# Fitting a minibinder to a glycolipid-binding domain-containing protein

A binder that lies across exposed strands has to cover greasy side chains while satisfying the polar and charged groups between them. This site, on a glycolipid-binding domain-containing protein from Paraflavitalea, posed that problem: leucine and isoleucine sat among glutamine, histidine and glutamate. All structures and binding effects here were computed, not measured.

Target sequence: MQQNIIWQGIEYHSLENCILNTTEKGVSVKSVIIGHYEGIIYQVAYQLYANSRWETERLDVMYQLGNKVKKVHLRSDLKGHWSLNDSPAPQFEGCMDVDITLTCFTNTLPIRRLDFTHQPTHPIKVVYIDVLGETVRPVSQQYTWQGSGLYKFENVPNDFEALIKVDDSGLVMFYPELFERSAMAISDYPL

Starting binder, 65 residues: SRRSSRKSARDLRRRRRRRGGGRGSRSERKQREAEIAIEIIQKTDDPQIKALAQQFLQQTLQEMQ

A model of the two together, with the target as the first chain:
């Protein structure tokens, strides 16, 4: 199954074309974001691969901020050990998900990976890719299921929170003040 | 000089107690999408970024019918 999603970044003045392919073997994502923020024209391209349990195995990000181009290559052994740009990254030990700024796709990763029916609240640790800040760092977060496709997202410690609305696939429909989905198409023809 | 951000550097650092606001109507969302695309087209000198923005705009205008 292929899903083609268009998101707009409200705060980020951005548009994203996200192509998600799901098979019995796993999940692959290819996406491009363009936008402007505080006088900077930017482009972000990323590719992500996860297994059938929505555990992220690989992420490749290339981003352009004005004239500057940077790449982030993350690889996981699915046991909480990571490499960053072909070097061991022990600072990411215990991280299971990635979180890329300028998109809300990566919010789907913990929502699909975790079982909220038995425990509605899950603390997690993510590899946080801050595109505009040009950093990659570990961050603690918390997700709480609120019912009816609504998830409370929190930084840990809580200096930010949001109630995120998702569809039945866990894809973000509305992230207050940050993102809104403009379109989605579903296809059975993998390309 | 670049700010560290979690979805938005300014939003993450200010502790978010946002006013209530629902999702925009379909017409409002499409209008906003078109406006963002036009802004990017006007601001960029990069032909690849411009072409991508033009593709977004074309699709959005077609869907607004």
């Amino acid at each position: 199954m292929q899903q083609n999603i268009i998101w707009q970044g409200i705060e980020y003045h951005s548009l994203e074309n996200c192509i998600l392919n799901t098979t019995e073997k796993g999940v692959s994502v290819k996406s491009v974001i363009i936008g402007h923020y505080e006088g900077i024209i930017y482009q972000v391209a990323y590719q992500l691969y996860a297994n059938s349990r929505w555990e992220t195995e690989r992420l490749d990000v290339m981003y352009q901020l004005g004239n500057k181009v940077k790449k982030v290559h993350l690889r996981s052994d699915l046991k909480g050990h990571w490499s960053l740009n072909d070097s061991p990254a022990p600072q990411f030990e215990g991280c299971m998900d990635v979180d890329i700024t300028l998109t809300c796709f990566t919010n789907t990763l913990p929502i699909r990976r975790l079982d909220f029916t038995h425990q509605p609240t899950h603390p997690i640790k993510v590899v946080y890719i801050d595109v505009l800040g040009e950093t990659v760092r570990p961050v603690s977060q918390q997700y709480t299921w609120q019912g009816s496709g609504l998830y409370k997202f929190e930084n840990v410690p809580n200096d930010f929170e949001a109630l995120i609305k998702v569809d039945d696939s866990g894809l973000v429909m509305f992230y207050p003040e940050l993102f809104e989905r403009s379109a989605m198409a579903i296809s059975d023809y993998p390309l | 000089s670049r700010r560290s951000s979690r979805k938005s550097a300014r939003d993450l650092r200010r502790r978010r107690r946002r006013r209530g606001g629902g999702r925009g109507s379909r017409s409002e969302r499409k209008q906003r999408e078109a406006e963002i695309a036009i802004e990017i087209i006007q601001k960029t000198d990069d032909p690849q970024i411009k072409a991508l923005a033009q593709q977004f705009l074309q699709q959005t205008l077609q869907e607004m019918q």

The binder's second and third helices lay against the strands, preceded by an arginine-rich arm made of loops and the first helix. Each mutant was compared with the parent sequence, the best design up to that point.

## The arm and the second helix

The first mutant changed binder Arg6 to Pro and Leu12 to His, and computed binding went up. Arg6 had lacked a steady partner, while Pro6 grazed target Tyr37. In the first helix, Leu12 had only brushed target Phe160, whereas His12 packed against target Glu11 and Leu178, a mixed patch that may suit a polar ring. The binder shifted, costing its Arg23 a salt bridge to target Glu180 and a hydrogen bond to the backbone of Arg181. Both swaps were kept, though their effects could not be separated.

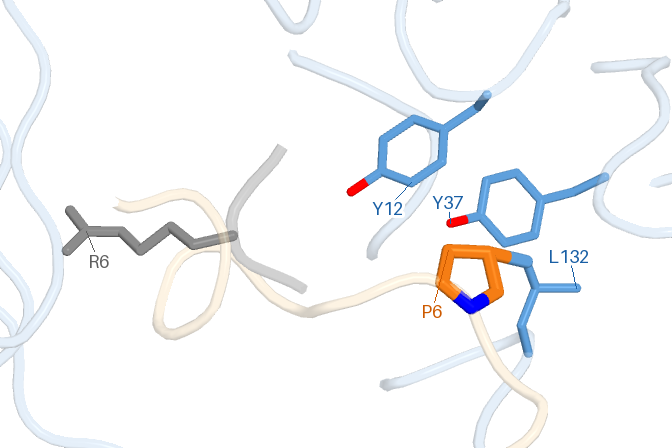
Binder Arg6 to Pro near target Tyr12, Tyr37 and Leu132, with the old side chain gray, the new one orange and target residues blue. Each close-up shows one of several predicted models, with close polar atoms joined by dashes; only those that persist from model to model count as bonds in the text.

Lys30 to Gln, in the binder's second helix, was disfavored by the calculation. Lysine had lightly touched target Ser182 and Ala183; glutamine held no contact, and the pose moved. The shorter, neutral side chain may have been unable to reach this strand.

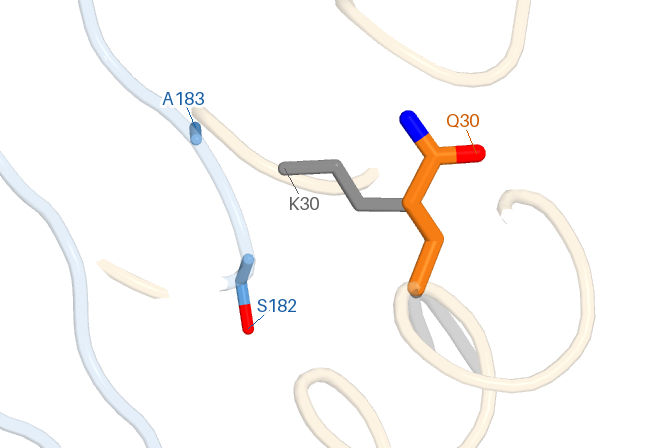
Binder Lys30 to Gln beside target Ser182 and Ala183.

With Lys7 to Phe, Arg13 to His and Lys43 to Gln together, the modelled interaction got weaker. Binder position 7 had no lasting contact either way. His13 lost arginine's packing on target Phe160, and Gln43 kept target Ile41 but gave up His36 as the binder shifted. Either loss could have mattered.

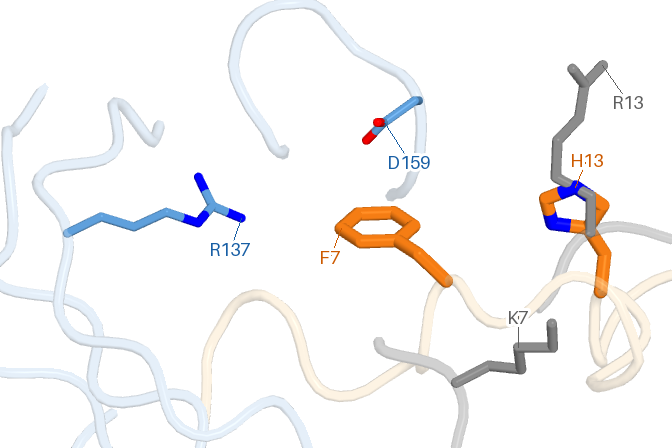
Binder Arg13 to His and Lys7 to Phe, with target Arg137 and Asp159.

## The glycine-rich loop and the flanking helices

Gly21 to Arg left computed binding about level. This binder loop position went from no stable contact to a glancing one with target Phe174, apparently too little to count, and the glycine stayed.

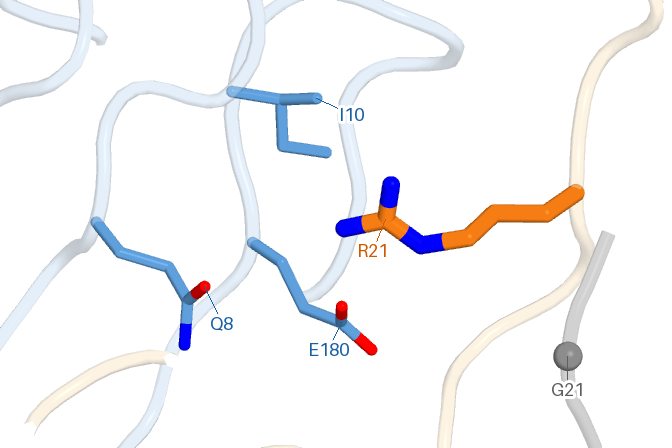
Binder Gly21 to Arg, with target Gln8, Ile10 and Glu180.

Pairing Arg17 to Met with Ala37 to Val was expected to hurt badly. Binder Arg17, in a loop, had skimmed target Glu177, and Ala37, in the second helix, had skimmed Leu15. The mutant could not be placed with confidence. Branched valine suits a helix less well than alanine and might have crowded the interface, but the lost charge was also a candidate.

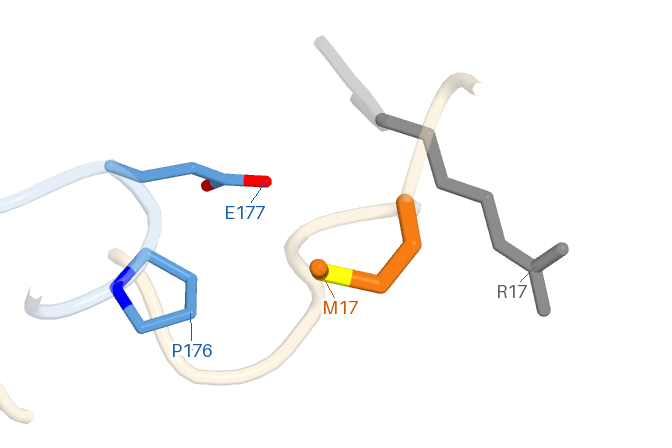
Binder Arg17 to Met, laid onto the parent's pose near target Pro176 and Glu177.

The calculation favored a mutant combining Ser5 to Asn, Arg23 to Pro and Lys43 to Leu. Binder loop positions 5 and 23 had by then lost their steady partners. In the new pose, Asn5 hydrogen-bonded to target Tyr128, and Pro23 set its ring against Phe174. Leu43 covered target His36 and Ile41 as lysine had, plausibly supplying the same hydrocarbon contact without a charge to bury. The credit could not be divided, and all three entered the parent sequence.

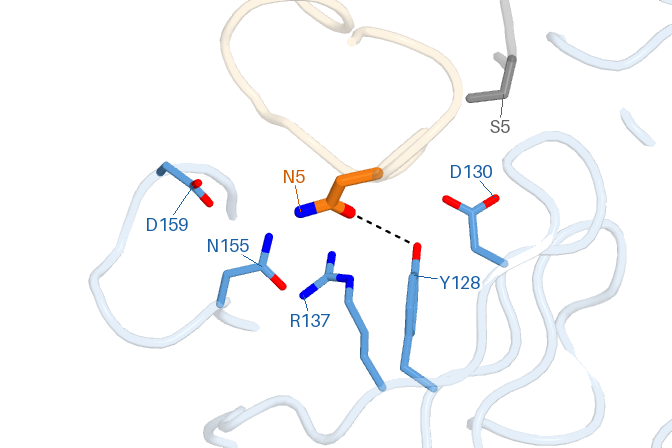
Binder Ser5 to Asn, with target Tyr128, Asp130 and Arg137.

Computed binding went down for Arg10 to Phe with Glu39 to Asp. Binder Phe10, in the first helix, traded a faint contact with target Asp159 for packing on Tyr37. In the second helix, Asp39 still leaned on target His36 but lost glutamate's hydrogen bond to it. Aspartate may have been a methylene too short, although the other swap and a shifted pose clouded that reading.

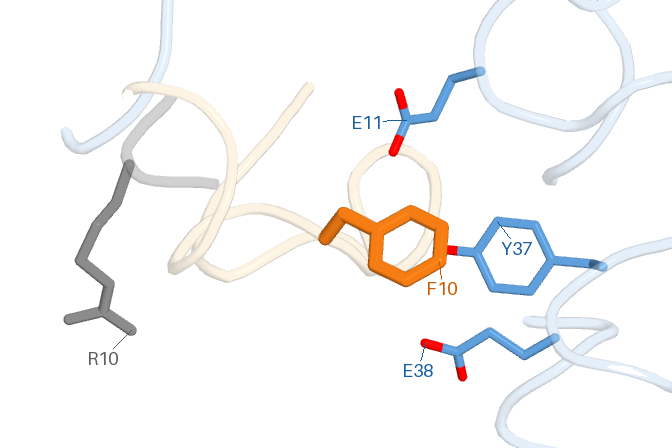
Binder Arg10 to Phe, with target Glu11, Tyr37 and Glu38.

Gly21 to Arg, tried on the updated parent sequence, made no appreciable difference to the modelled interaction. Where glycine had no partner, arginine again just reached target Phe174, and it was not kept.

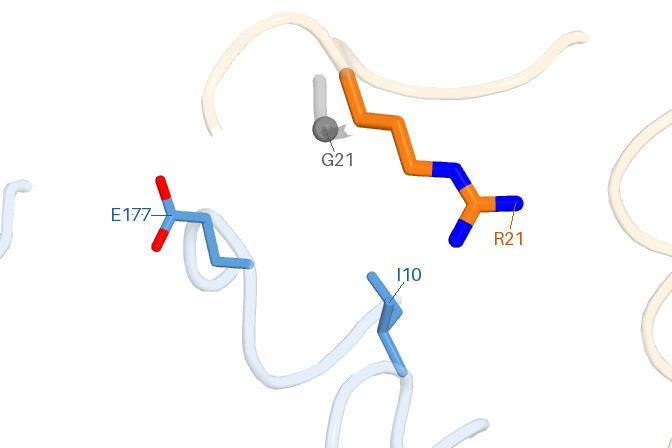
Binder Gly21 to Arg near target Ile10 and Glu177.

## The N-terminal loop and the strand face

The calculation was indifferent to Pro6 to Ala. Binder Pro6 had come to rest on target Tyr12, and alanine gave up that contact, suggesting that it contributed little. The parent sequence was unchanged.

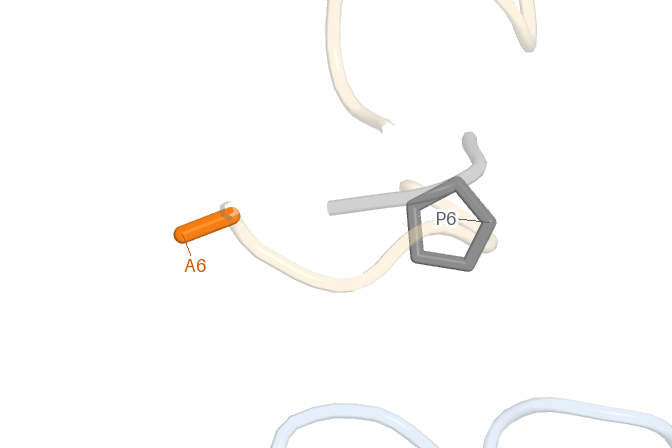
Binder Pro6 to Ala, with no target residue close enough to draw.

Pro6 to Ser with Ala37 to Val was strongly disfavored by the calculation. The parent's packing on target Tyr12 and light touch on Leu15 gave way to an uncertain placement. Since binder position 6 had tolerated alanine, and Val37 had now appeared in two sharply poorer mutants, valine was the likelier cause, though it was never tested alone.

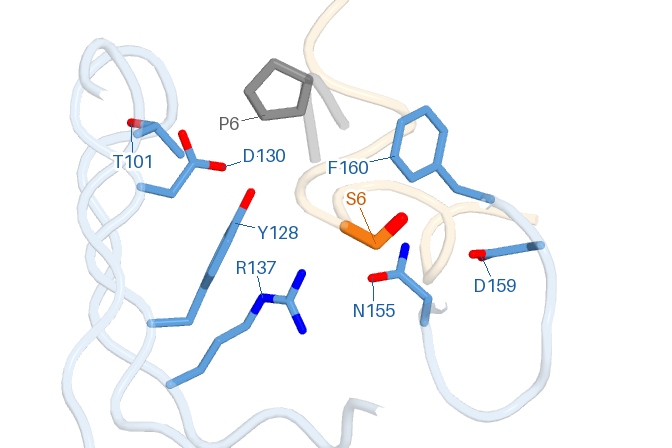
Binder Pro6 to Ser, laid onto the parent's pose, with target Tyr128, Asp130 and Phe160.

For Lys7 to Asn, Pro23 to Leu and Glu39 to Leu, computed binding dropped steeply. In the parent, binder Lys7 formed a salt bridge with target Asp99 and lay on Tyr175, Pro23 sat on Phe174, and Glu39 hydrogen-bonded to His36. No reliable pose emerged for the mutant. Asparagine could not replace the charge, nor leucine the hydrogen bond, so several losses may have added up.

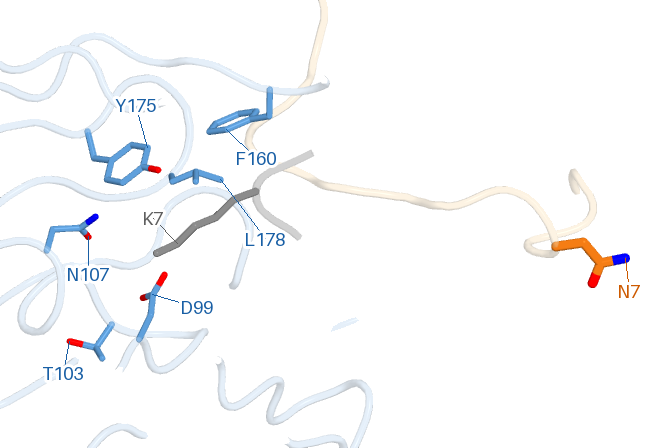
Binder Lys7 to Asn, laid onto the parent's pose, with target Asp99 and Tyr175.

Phe56 to Ala, in the binder's third helix, made the modelled interaction much weaker. The aromatic ring had spread over target Ile6, Leu15, Glu16, Asn17 and Ile34. Alanine retained only a trace of contact with Leu15, and the binder moved. A methyl group presumably left most of this partly greasy patch uncovered.

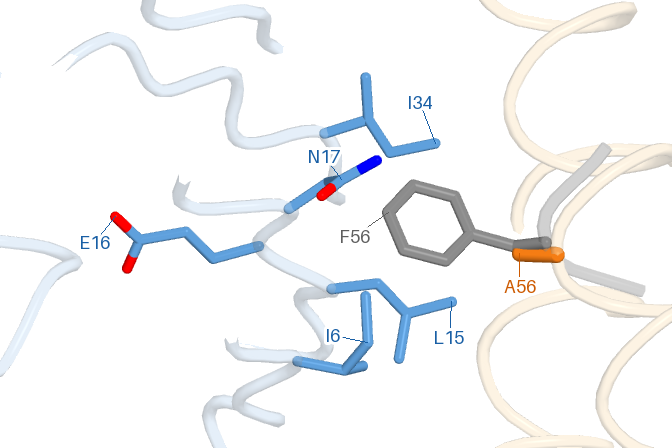
Binder Phe56 to Ala over target Ile6, Leu15, Glu16, Asn17 and Ile34.

A mutant carrying Pro6 to Lys, Arg16 to Asn and Ile40 to Ser was expected to hurt binding severely. Its position on the target could not be settled. Binder Arg16 had held no regular contact and Pro6 had seemed dispensable, but Ile40 had packed against target Ile34 and Gly35. Putting a small polar residue on that nonpolar spot was the most plausible cause, though not an isolated one.

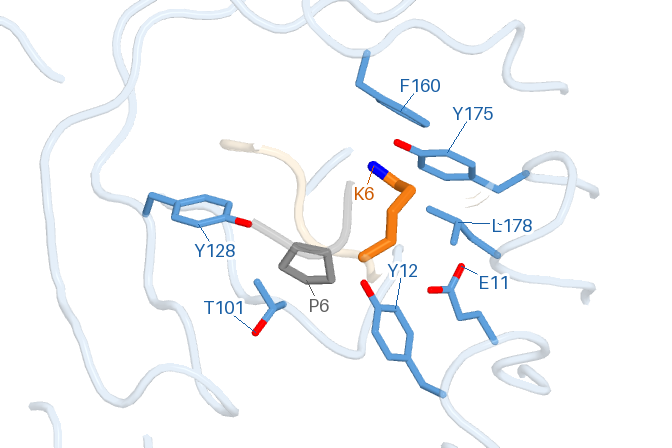
Binder Pro6 to Lys, with target Glu11, Tyr12 and Tyr128.

## The binder's loops at the edge of the site

Ser4 to Arg had little effect on computed binding and was not adopted. This binder loop position exchanged fleeting contacts with target Tyr128 and Asp130 for equally light ones with Tyr12 and Tyr37. Binder Lys7 gained a hydrogen bond to the backbone of target Ile100 while Lys30 lost one to that of Ser182, perhaps an even trade.

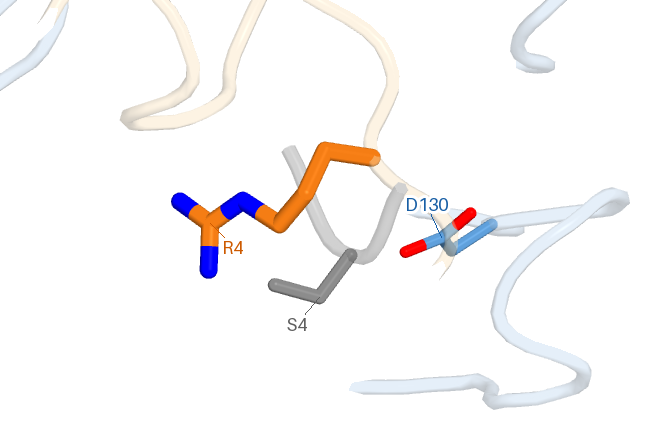
Binder Ser4 to Arg near target Asp130.

Gly22 to Arg was expected to help, and it joined the parent sequence. Both residues merely grazed target Phe174, so direct contact did not explain the gain. However, binder Gly20 acquired a backbone-to-backbone hydrogen bond with target Glu177. Replacing a flexible glycine may have steadied the loop in a shape that allowed it.

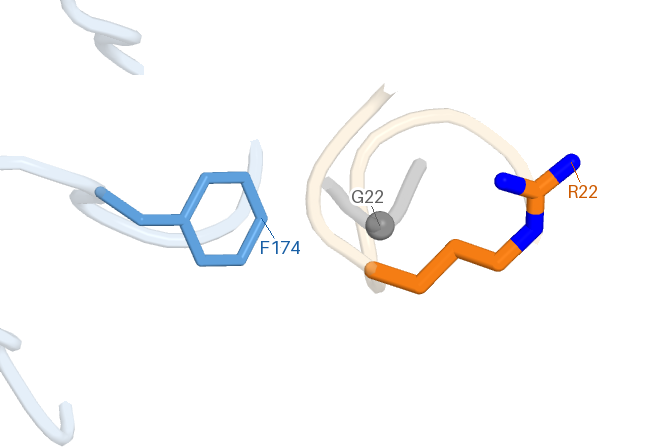
Binder Gly22 to Arg beside target Phe174.

When Gly21 to Arg was made beside Arg22, the modelled interaction got stronger, and the swap was kept. Binder Gly21 had lightly touched target Phe174 and Glu177; arginine packed against Glu177, where its positive charge suited the acidic surroundings. As this swap had twice been neutral, its benefit probably depended on the neighboring arginine positioning the loop.

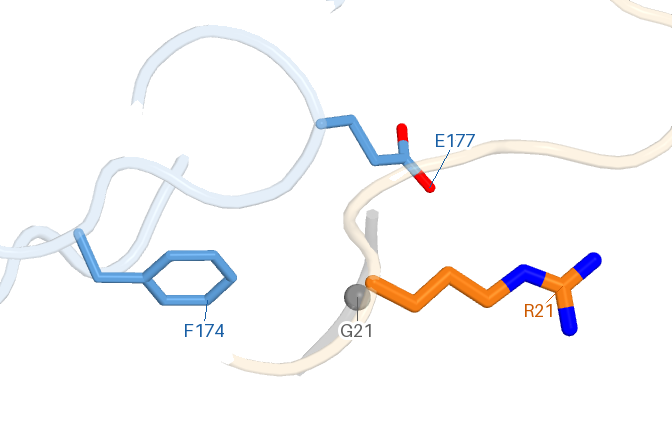
Binder Gly21 to Arg, with target Phe174 and Glu177.

## The whole interface

The best design carried Asn5, Pro6, His12, Arg21, Arg22, Pro23 and Leu43. Its interface was modelled with confidence, and its predicted binding was far better than that of the start.

Final binder: SRRSNPKSARDHRRRRRRRGRRPGSRSERKQREAEIAIEIIQLTDDPQIKALAQQFLQQTLQEMQ

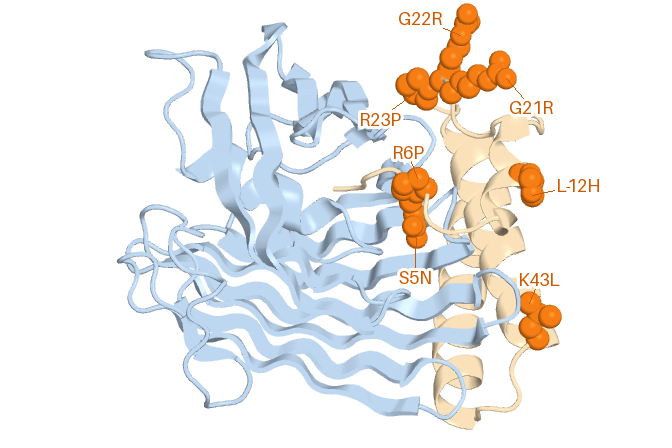
The final complex, with the target pale blue, the binder pale orange and side chains that differ from the start as orange spheres.

The predictions favored a nonpolar center, above all a large side chain such as binder Phe56 over target Ile6, Leu15 and Ile34. Binder Ile40 and Leu43 extended that cover toward target Gly35 and Ile41, as did Ile36, Ile49 and Leu52, which were never varied.

Around it, the models favored long polar side chains: binder Lys30 reaching the backbone of target Ser182, and Glu39 reaching His36. The untested binder Arg29, Arg32 and Glu33 engaged target Gln8, Glu180 and Ser182. Near target Phe174 and Glu177, the preferred binder loop had arginines at 21 and 22 followed by proline, whereas positions 4 and 6 each tolerated a swap.

The calculations argued most clearly against shrinking binder Phe56 to alanine or replacing Lys30 with glutamine. On the less direct evidence of combined swaps, they also disfavored valine at 37, serine at 40 and losing the hydrogen bond from 39.